# Shaping a minibinder against a DUF4251 domain-containing protein

The starting design is a 94-residue minibinder whose fifth strand pairs, backbone to backbone, with a strand of its target, a DUF4251 domain-containing protein. Next to this seam, the binder's sheet lies against a target loop rich in aromatic and acidic residues. All structures and binding effects here are computed, not measured.

Target sequence: MIKSLLQLVVLTLLTYSGVAQNSDDDIEYIKSYYSDFKTGYDFDSEYVAISENYKATFADTIFTLTFDTFDENKEIQKQTISINLKDVLSIEPYGTDVVEIVGNDPYAIPICGKLALITANEFYSINIYYEVDADVEQSEIYFAFNQLIETNKN

Starting binder: MRKEFKKLTEEEAEKIVEKFMDKIKETLKERGFEIVEAELVPQDEKNFVYLYVLASKNGKEPKNARIKIFADEDGDVLVGFKFENRLIIFISEN

Here is the predicted structure of the unmutated complex.
């Protein structure tokens, strides 16, 4: 009986530490991902959206993404998108999520899709750009968000 | 570095379609797509050509698809064909 209780406590502590480290790892991955991110080509719209100088921040459960867009006069328009991760029901790729490049592409031009962070009230749902990988797998940025969202449900 | 693509007039967009459409159709046919219809979207100071397309995959019922063509100052084009959630990209020279 005493051995079983000690094993339970040790396992609980290890699980708790793992969950805490996993959330911090996902946060740091998302911050790092966007710190070097620029949009590439967007083939889902009639427009090319160019945005850069991304910064992802987290305050408690609030995710904030800031970035610059450029108009045709090269004037910077600063953008801010925020969402409470506790309100997010799911994250889903939206639009393009399978890419095939035919022949040579010496620039390895990034292709952007969107991740939808979906809430119960669709007016509060947001879309964020991400780079779609050419090899058809779901991107690691999708999994980092999904893990973080699931953690906030608990 | 982003590649800078030129803004296109309606006449320039039409010439790009005339010049490249056969190559585009050939590339897509090698991937199992047949273009049934293509309609140029009116040019509104875009730096790309946009086509509404009706395409069939492997002989199945045609579905709505899209082609977007970016032209650089050297006359080369970057082509994207969007069918459902799939995007096929290729570069075509001259």
């Amino acid at each position: 009986m005493i051995k079983s209780l000690l094993q339970l406590v040790v396992l609980t502590l290890l699980t708790y530490s793992g969950v805490a480290q996993n959330s911090d790892d996902d946060i740091e991955y998302i911050k790092s991902y966007y710190s070097d991110f620029k949009t590439g080509y967007d083939f889902d719209s009639e427009y090319v959206a160019i945005s850069e100088n991304y910064k992802a921040t987290f305050a408690d459960t609030i995710f904030t993404l800031t970035f610059d867009t450029f108009d045709e006069n090269k004037e910077i328009q600063k953008q801010t998108i925020s969402i409470n991760l506790k309100d997010v029901l799911s994250i889903e790729p939206y639009g393009t999520d399978v890419v095939e490049i035919v022949g040579n592409d010496p620039y390895a031009i990034p292709i952007c899709g969107k991740l939808a962070l979906i809430t119960a009230n669709e007016f509060y749902s947001i879309n964020i750009y991400y780079e779609v990988d050419a090899d058809v797998e779901q991107s690691e940025i999708y999994f980092a968000f999904n893990q973080l969202i699931e953690t906030n449900k608990n | 570095m982003r590649k800078e693509f030129k803004k296109l007039t309606e006449e320039e967009a039409e010439k790009i379609v005339e010049k490249f459409m056969d190559k585009i159709k050939e590339t897509l046919k090698e991937r199992g797509f047949e273009i049934v219809e293509a309609e140029l979207v009116p040019q509104d100071e875009k730096n790309f050509v946009y086509l509404y397309v009706l395409a069939s995959k492997n002989g199945k019922e045609p579905k709505n698809a899209r082609i977007k063509i970016f032209a650089d100052e050297d006359g080369d084009v970057l082509v994207g064909f969007k069918f459902e959630n799939r995007l096929i990209i290729f570069i075509s020279e001259n």

Each candidate mutates the working design, the best binder so far. Residues belong to the binder unless marked as the target's.

## The sheet face and nearby loops

L78, on strand 4, rests against target Y41, while I88, on strand 5, grazes target E100 and V102. Would L78→W with I88→H strengthen binding?

Result: No, predicted binding weakens greatly. No reliable pose emerges. Tryptophan may be too bulky here, but its effect cannot be separated from the histidine's.

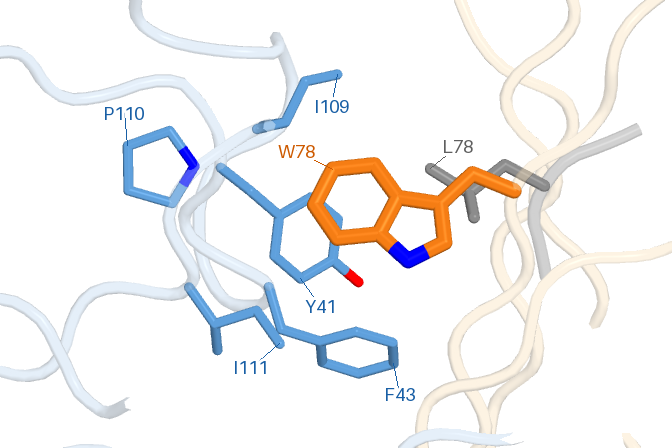
L78→W near target Y41, F43 and I109, with the old side chain gray, the new one orange and target residues blue. Here and below, any dashes link polar atoms that lie close in one sampled model; only those that persist from model to model count as bonds in the text.

In the binder's loops, F5 touches target Y41, and F48 touches target E46, Y47 and V48. Is F5→L with F48→H affinity-enhancing, affinity-reducing or neutral?

Result: Affinity-reducing, by prediction. The binder's placement becomes uncertain, suggesting that one or both phenyl rings help seat it.

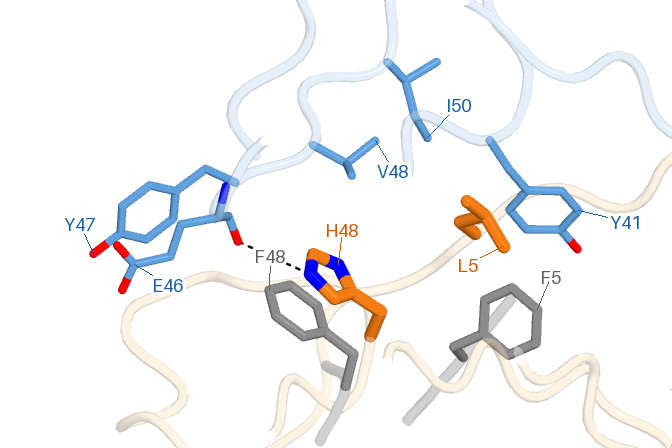
F5→L and F48→H near target Y41, E46, Y47 and V48.

K68, on strand 3, lies against target F43 and hydrogen-bonds to the backbone of target D42 and S45. Is K68→T positive, negative or null for affinity?

Result: Most likely null in the prediction, so lysine stays. Threonine keeps the F43 contact without the hydrogen bonds. A new salt bridge from R66 to target D44 may compensate.

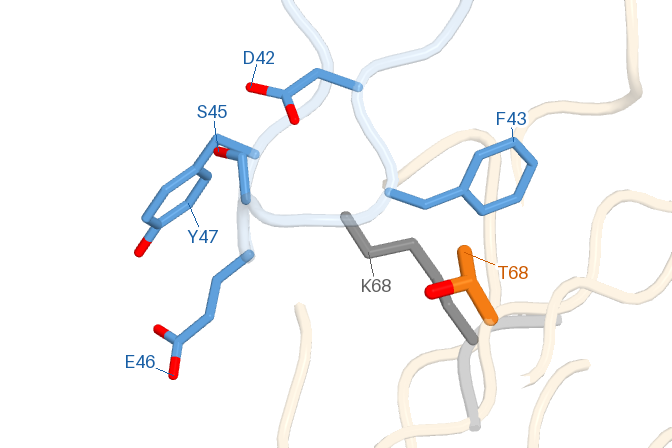
K68→T beside target D42, F43 and S45.

## The paired strand and its surroundings

N85, just before strand 5, makes backbone hydrogen bonds with target D97 and V98, and also packs against D97 and forms a further hydrogen bond to it. What does N85→M do to affinity?

Result: It sharply lowers predicted affinity, leaving no dependable pose. Methionine lacks asparagine's amide, which may help anchor the start of the strand pairing.

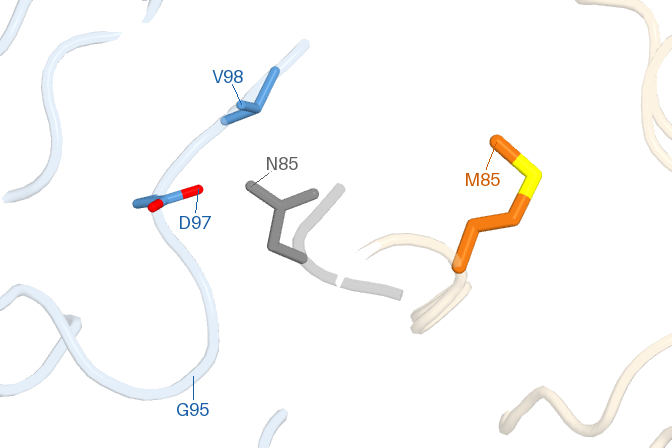
N85→M, overlaid on the earlier design's pose, near target G95, D97 and V98.

I91, at the other end of strand 5, touches target D105. Is I91→V an improvement over the working design?

Result: Yes, a predicted improvement, and it is carried forward. Valine meets target P106 and Y107, while F5 gains contact with target Y107 and I109. Being smaller but still suited to a strand, valine may let this target loop settle closer.

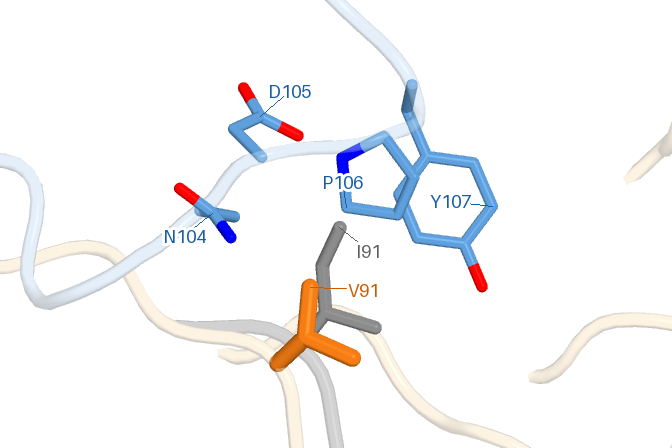
I91→V beside target D105, P106 and Y107.

V91 now lies against target P106 and Y107, V77 grazes that same tyrosine, and N64 has no stable contact. Does binding survive N64→E, V77→S and V91→I intact?

Result: No, it is predicted to weaken. Isoleucine keeps target P106 but loses Y107, as does the binder's D72. This fits a preference for valine, although the other mutations may contribute.

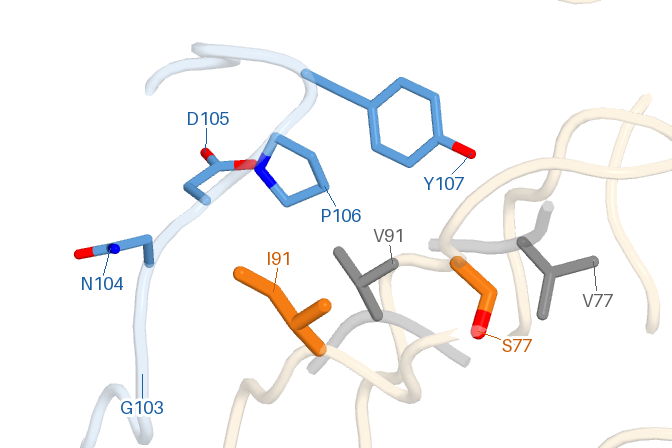
V91→I and V77→S near target D105, P106 and Y107.

R66, on strand 3, makes no lasting contact with the target. Would R66→E strengthen binding?

Result: No, modelled binding is much weaker, and the pose is unresolved. No lost contact of the arginine explains this. In this design, the charge reversal may repel the target's acidic loop.

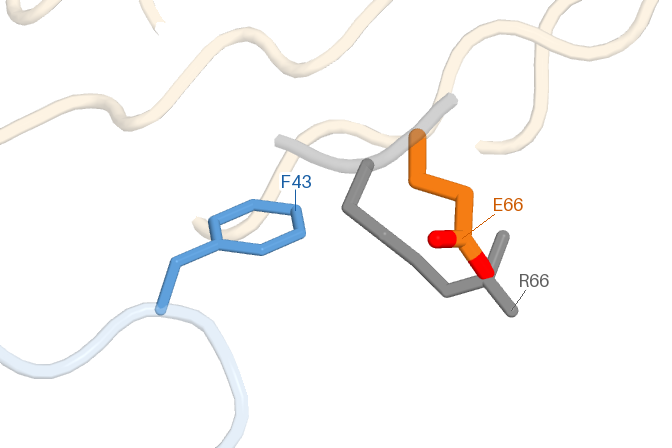
R66→E near target F43.

## The rim loop and strand 2

In a binder loop, D44 has no regular target partner and N47 only brushes target V48. Is D44→E with N47→I affinity-enhancing, affinity-reducing or neutral?

Result: Strongly affinity-enhancing, by prediction, and both mutations join the working design. I47 nestles against target A49, I50, F70 and K74, whereas E44 merely skims target N73. R2 also gains a salt bridge to target E52. Covering a largely nonpolar patch with isoleucine is a plausible reason, though neither mutation is tested alone.

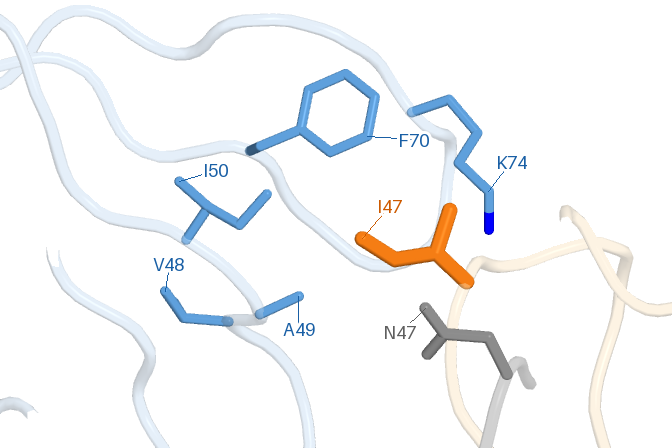
N47→I among target V48, A49, I50, F70 and K74.

Y50, on strand 2, hydrogen-bonds to the backbone of target D44 and leans on target S45 and E46. S92 has no stable contact. Is Y50→K with S92→D positive, negative or null?

Result: Most likely negative for predicted affinity. Lysine trades the tyrosine's contacts for a salt bridge to target E46, and I47 loses target I50. The cost could lie in that lost packing or in the aspartate's added charge.

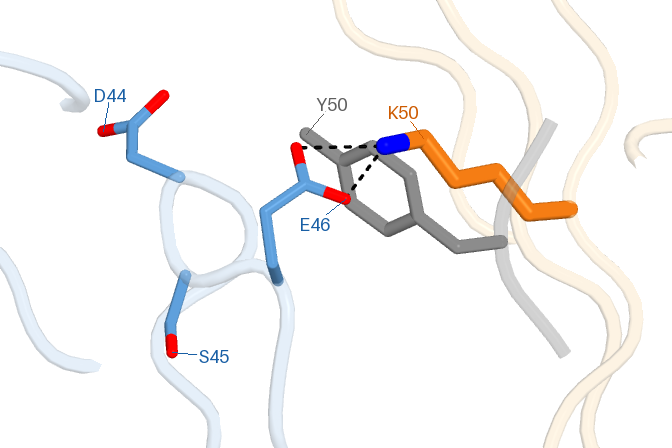
Y50→K beside target D44, S45 and E46.

## The hydrophobic centre and its edges

On strand 5, L87 touches target F43 and V99, and I89 touches target F43 and I111. What do L87→V and I89→V do to affinity?

Result: They lower predicted affinity substantially. The backbone pairing with target V98, E100 and V102 survives, but position 87 loses target V99 and position 89 loses target F43. The shorter side chains probably fill this space less well.

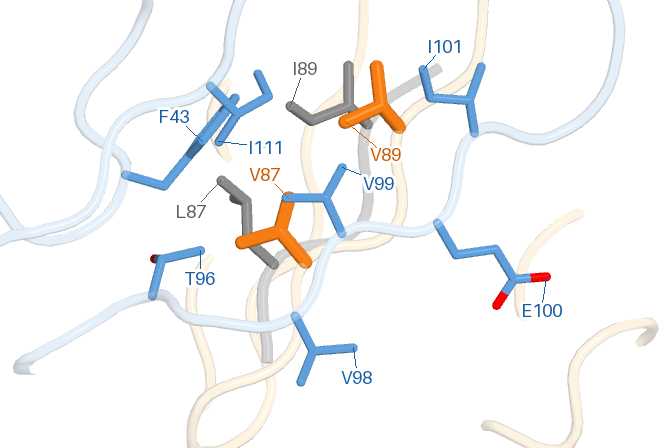
L87→V and I89→V near target F43, T96, V99 and I111.

G80, on strand 4, scarcely reaches target F43, and V49 and N64 have no regular partners on the target. Is the candidate with V49→A, N64→L and G80→M an improvement?

Result: No, it is a large predicted step backward. Without a trustworthy pose, contacts cannot say why. Trimming V49 might loosen the binder's own fold.

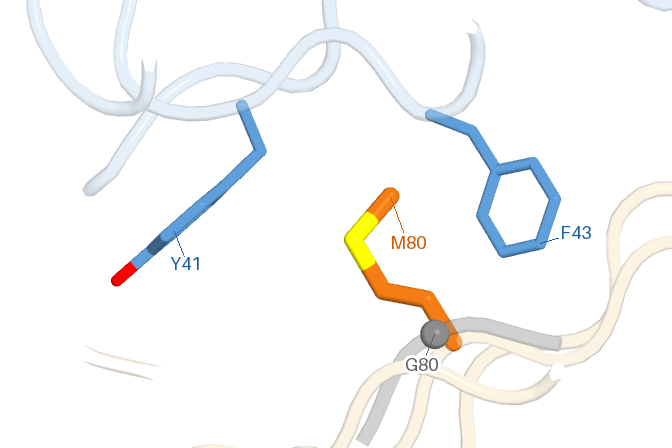
G80→M near target Y41 and F43.

K82, on strand 4, forms a salt bridge with target D44 and hydrogen bonds with target G95 and T96. I89 lies against target F43 and I111, while K7 has no lasting contact. Does binding survive K7→Y, K82→D and I89→V intact?

Result: No, computed binding weakens severely. The pose shifts, and D82 only brushes target T96, although V89 keeps the isoleucine's partners. Replacing a positive charge with a negative one near target D44 is a likely cause, but is not isolated.

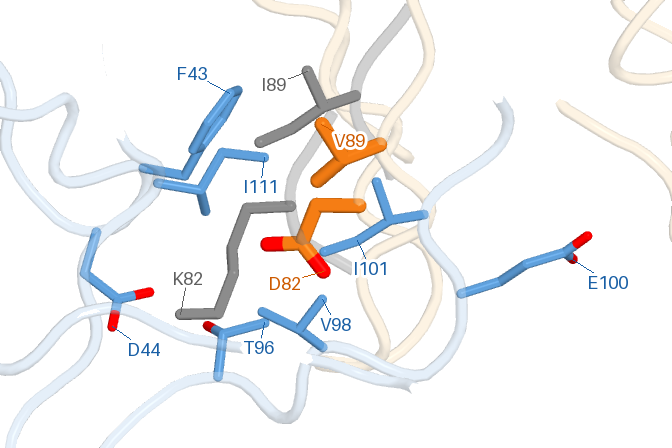
K82→D and I89→V near target F43, D44, T96 and I111.

Y50 sits along target D44, S45 and E46, while F33 and N64 make no stable target contact. Would F33→Y, Y50→K and N64→L strengthen binding?

Result: No, it is expected to weaken. K50 again pairs with target E46, but R31 loses its hold on target E100 and V102. The new hydroxyl at position 33 may disturb the nearby helix that carries R31.

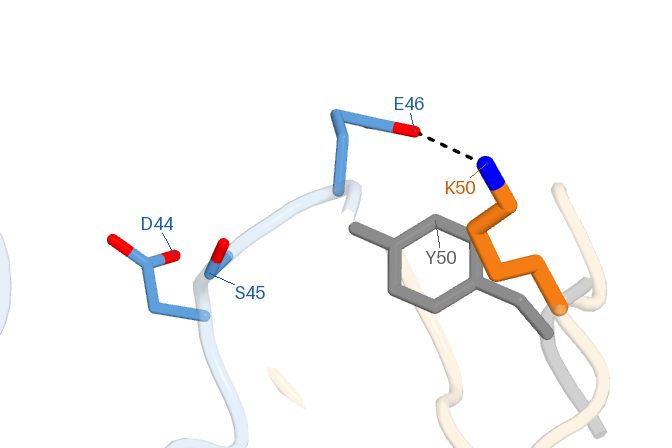
Y50→K with target D44, S45 and E46.

E44 skims target N73, I47 covers target A49, I50, F70 and K74, and L87 touches target F43 and V99. Are E44→Y, I47→V and L87→F together affinity-enhancing, affinity-reducing or neutral?

Result: Strongly affinity-reducing in the prediction. V47 reaches only target V48, and Y44 finds no steady partner. F87 keeps the backbone pairing and target F43, but exchanges target V99 for T96. Lost rim packing and crowding by the new ring at 87 could each contribute.

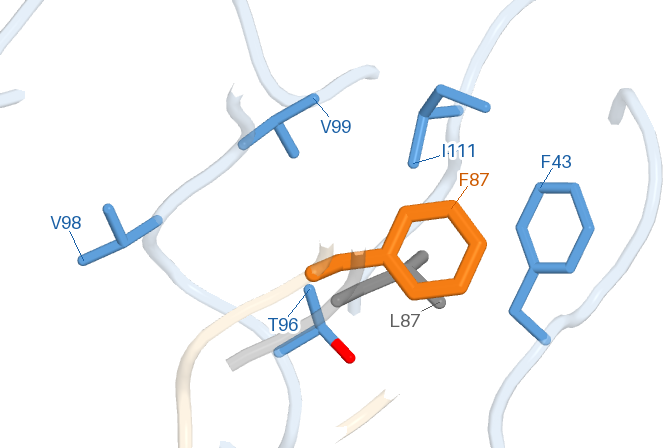
L87→F among target F43, T96, V99 and I111.

Y50 still lies along target D44, S45 and E46, R66 has no lasting contact, and G80 grazes target F43. Are Y50→K, R66→E and G80→M together positive, negative or null?

Result: Most likely positive for predicted affinity, and all three enter the working design. The pose shifts. M80 packs against target Y41, F43 and I111, E66 touches target F43, K50 pairs with target E46, and K68 gains hydrogen bonds to target Y41 and the F43 backbone.

Each of these mutations also appears in a poorer candidate, so context seems to matter. Methionine plausibly fills space that glycine leaves empty, while K50 may partly offset the charge of E66. None can be credited alone.

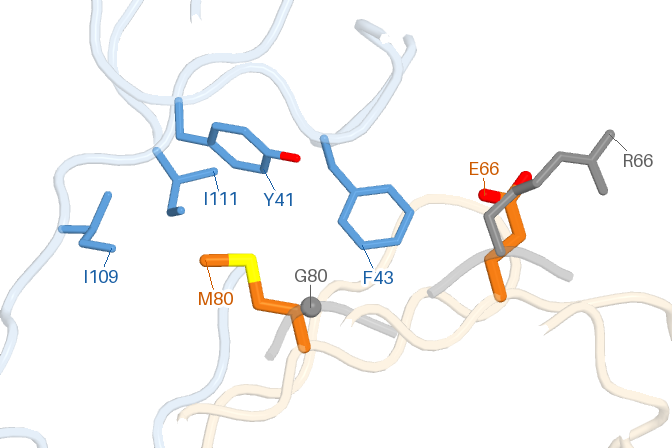
G80→M and R66→E near target Y41, F43, I109 and I111.

## Outside the contact surface

Neither F33, on strand 1, nor K60, in a loop, steadily touches the target. What do F33→Y and K60→E do to affinity?

Result: They greatly lower predicted affinity. The new residues also stay clear of the target, so contacts offer no explanation. Altered internal packing or extra negative charge against an acidic target are possibilities.

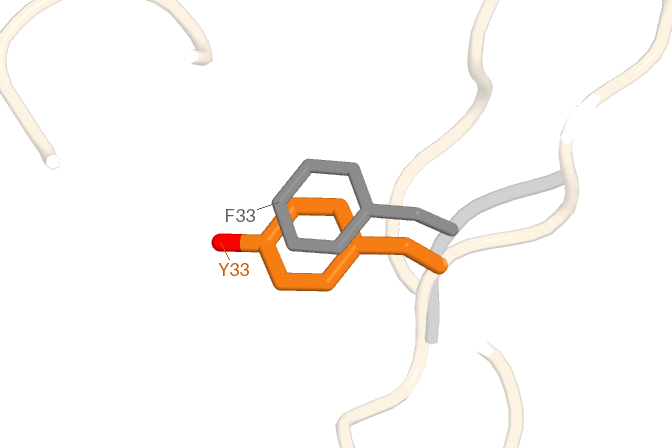
F33→Y, with no target residue close enough to draw.

E61, in the same loop as K60, also has no stable target contact. Is E61→P an improvement over the working design?

Result: No, it is predicted to be on par, and glutamate stays. Proline gains no contact, and the loop apparently tolerates its stiffer backbone.

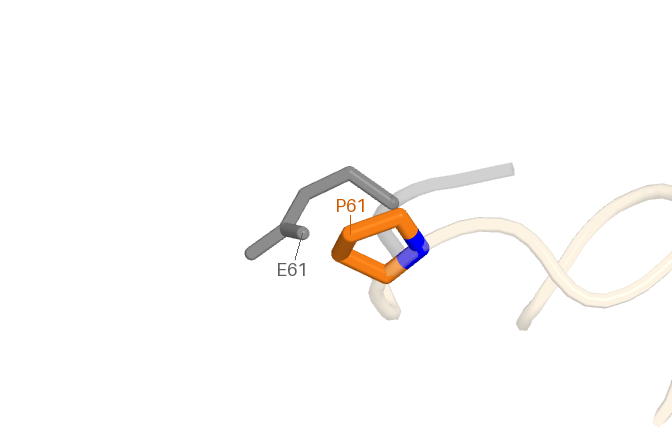
E61→P, with no target residue near enough to show.

## The whole interface

The best design overall carries D44→E, N47→I, Y50→K, R66→E, G80→M and I91→V. It is predicted to bind far better than the start, and its interface is modelled with confidence.

Final binder: MRKEFKKLTEEEAEKIVEKFMDKIKETLKERGFEIVEAELVPQEEKIFVKLYVLASKNGKEPKNAEIKIFADEDGDVLVMFKFENRLIIFVSEN

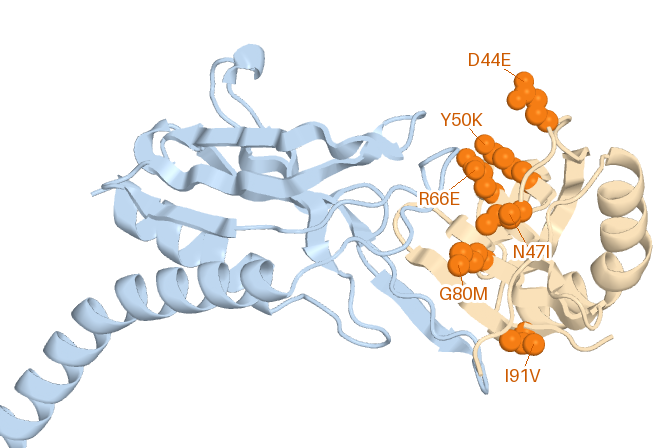
The final complex, with the target pale blue, the binder pale orange and side chains that differ from the start as orange spheres.

What does this target want from a binder? The predictions favor backbone pairing from N85, L87 and I89 to target D97, V98, E100 and V102, backed by well-fitted nonpolar side chains. Methionine at 80, leucine at 87 and isoleucine at 89 together cover target Y41, F43 and I111, while F5, L78 and a compact valine at 91 gather around target Y107. At the rim, isoleucine at 47 is favored alongside glutamate at 44, although neither is a main contact in the final pose.

Around this centre, the predictions favor positive side chains facing the target's acids: K82 for target D44, K46 and K50 for target E46, and R31 and R86 for target E100.

They disfavor methionine at 85 and shortening 87 and 89 together. Tryptophan at 78, aspartate at 82, phenylalanine at 87 and tyrosine at 33 also warrant caution, though each is seen only with other mutations. Glutamate at 66 fares badly alone yet belongs to the best design, so a substitution is best judged together with its neighbours.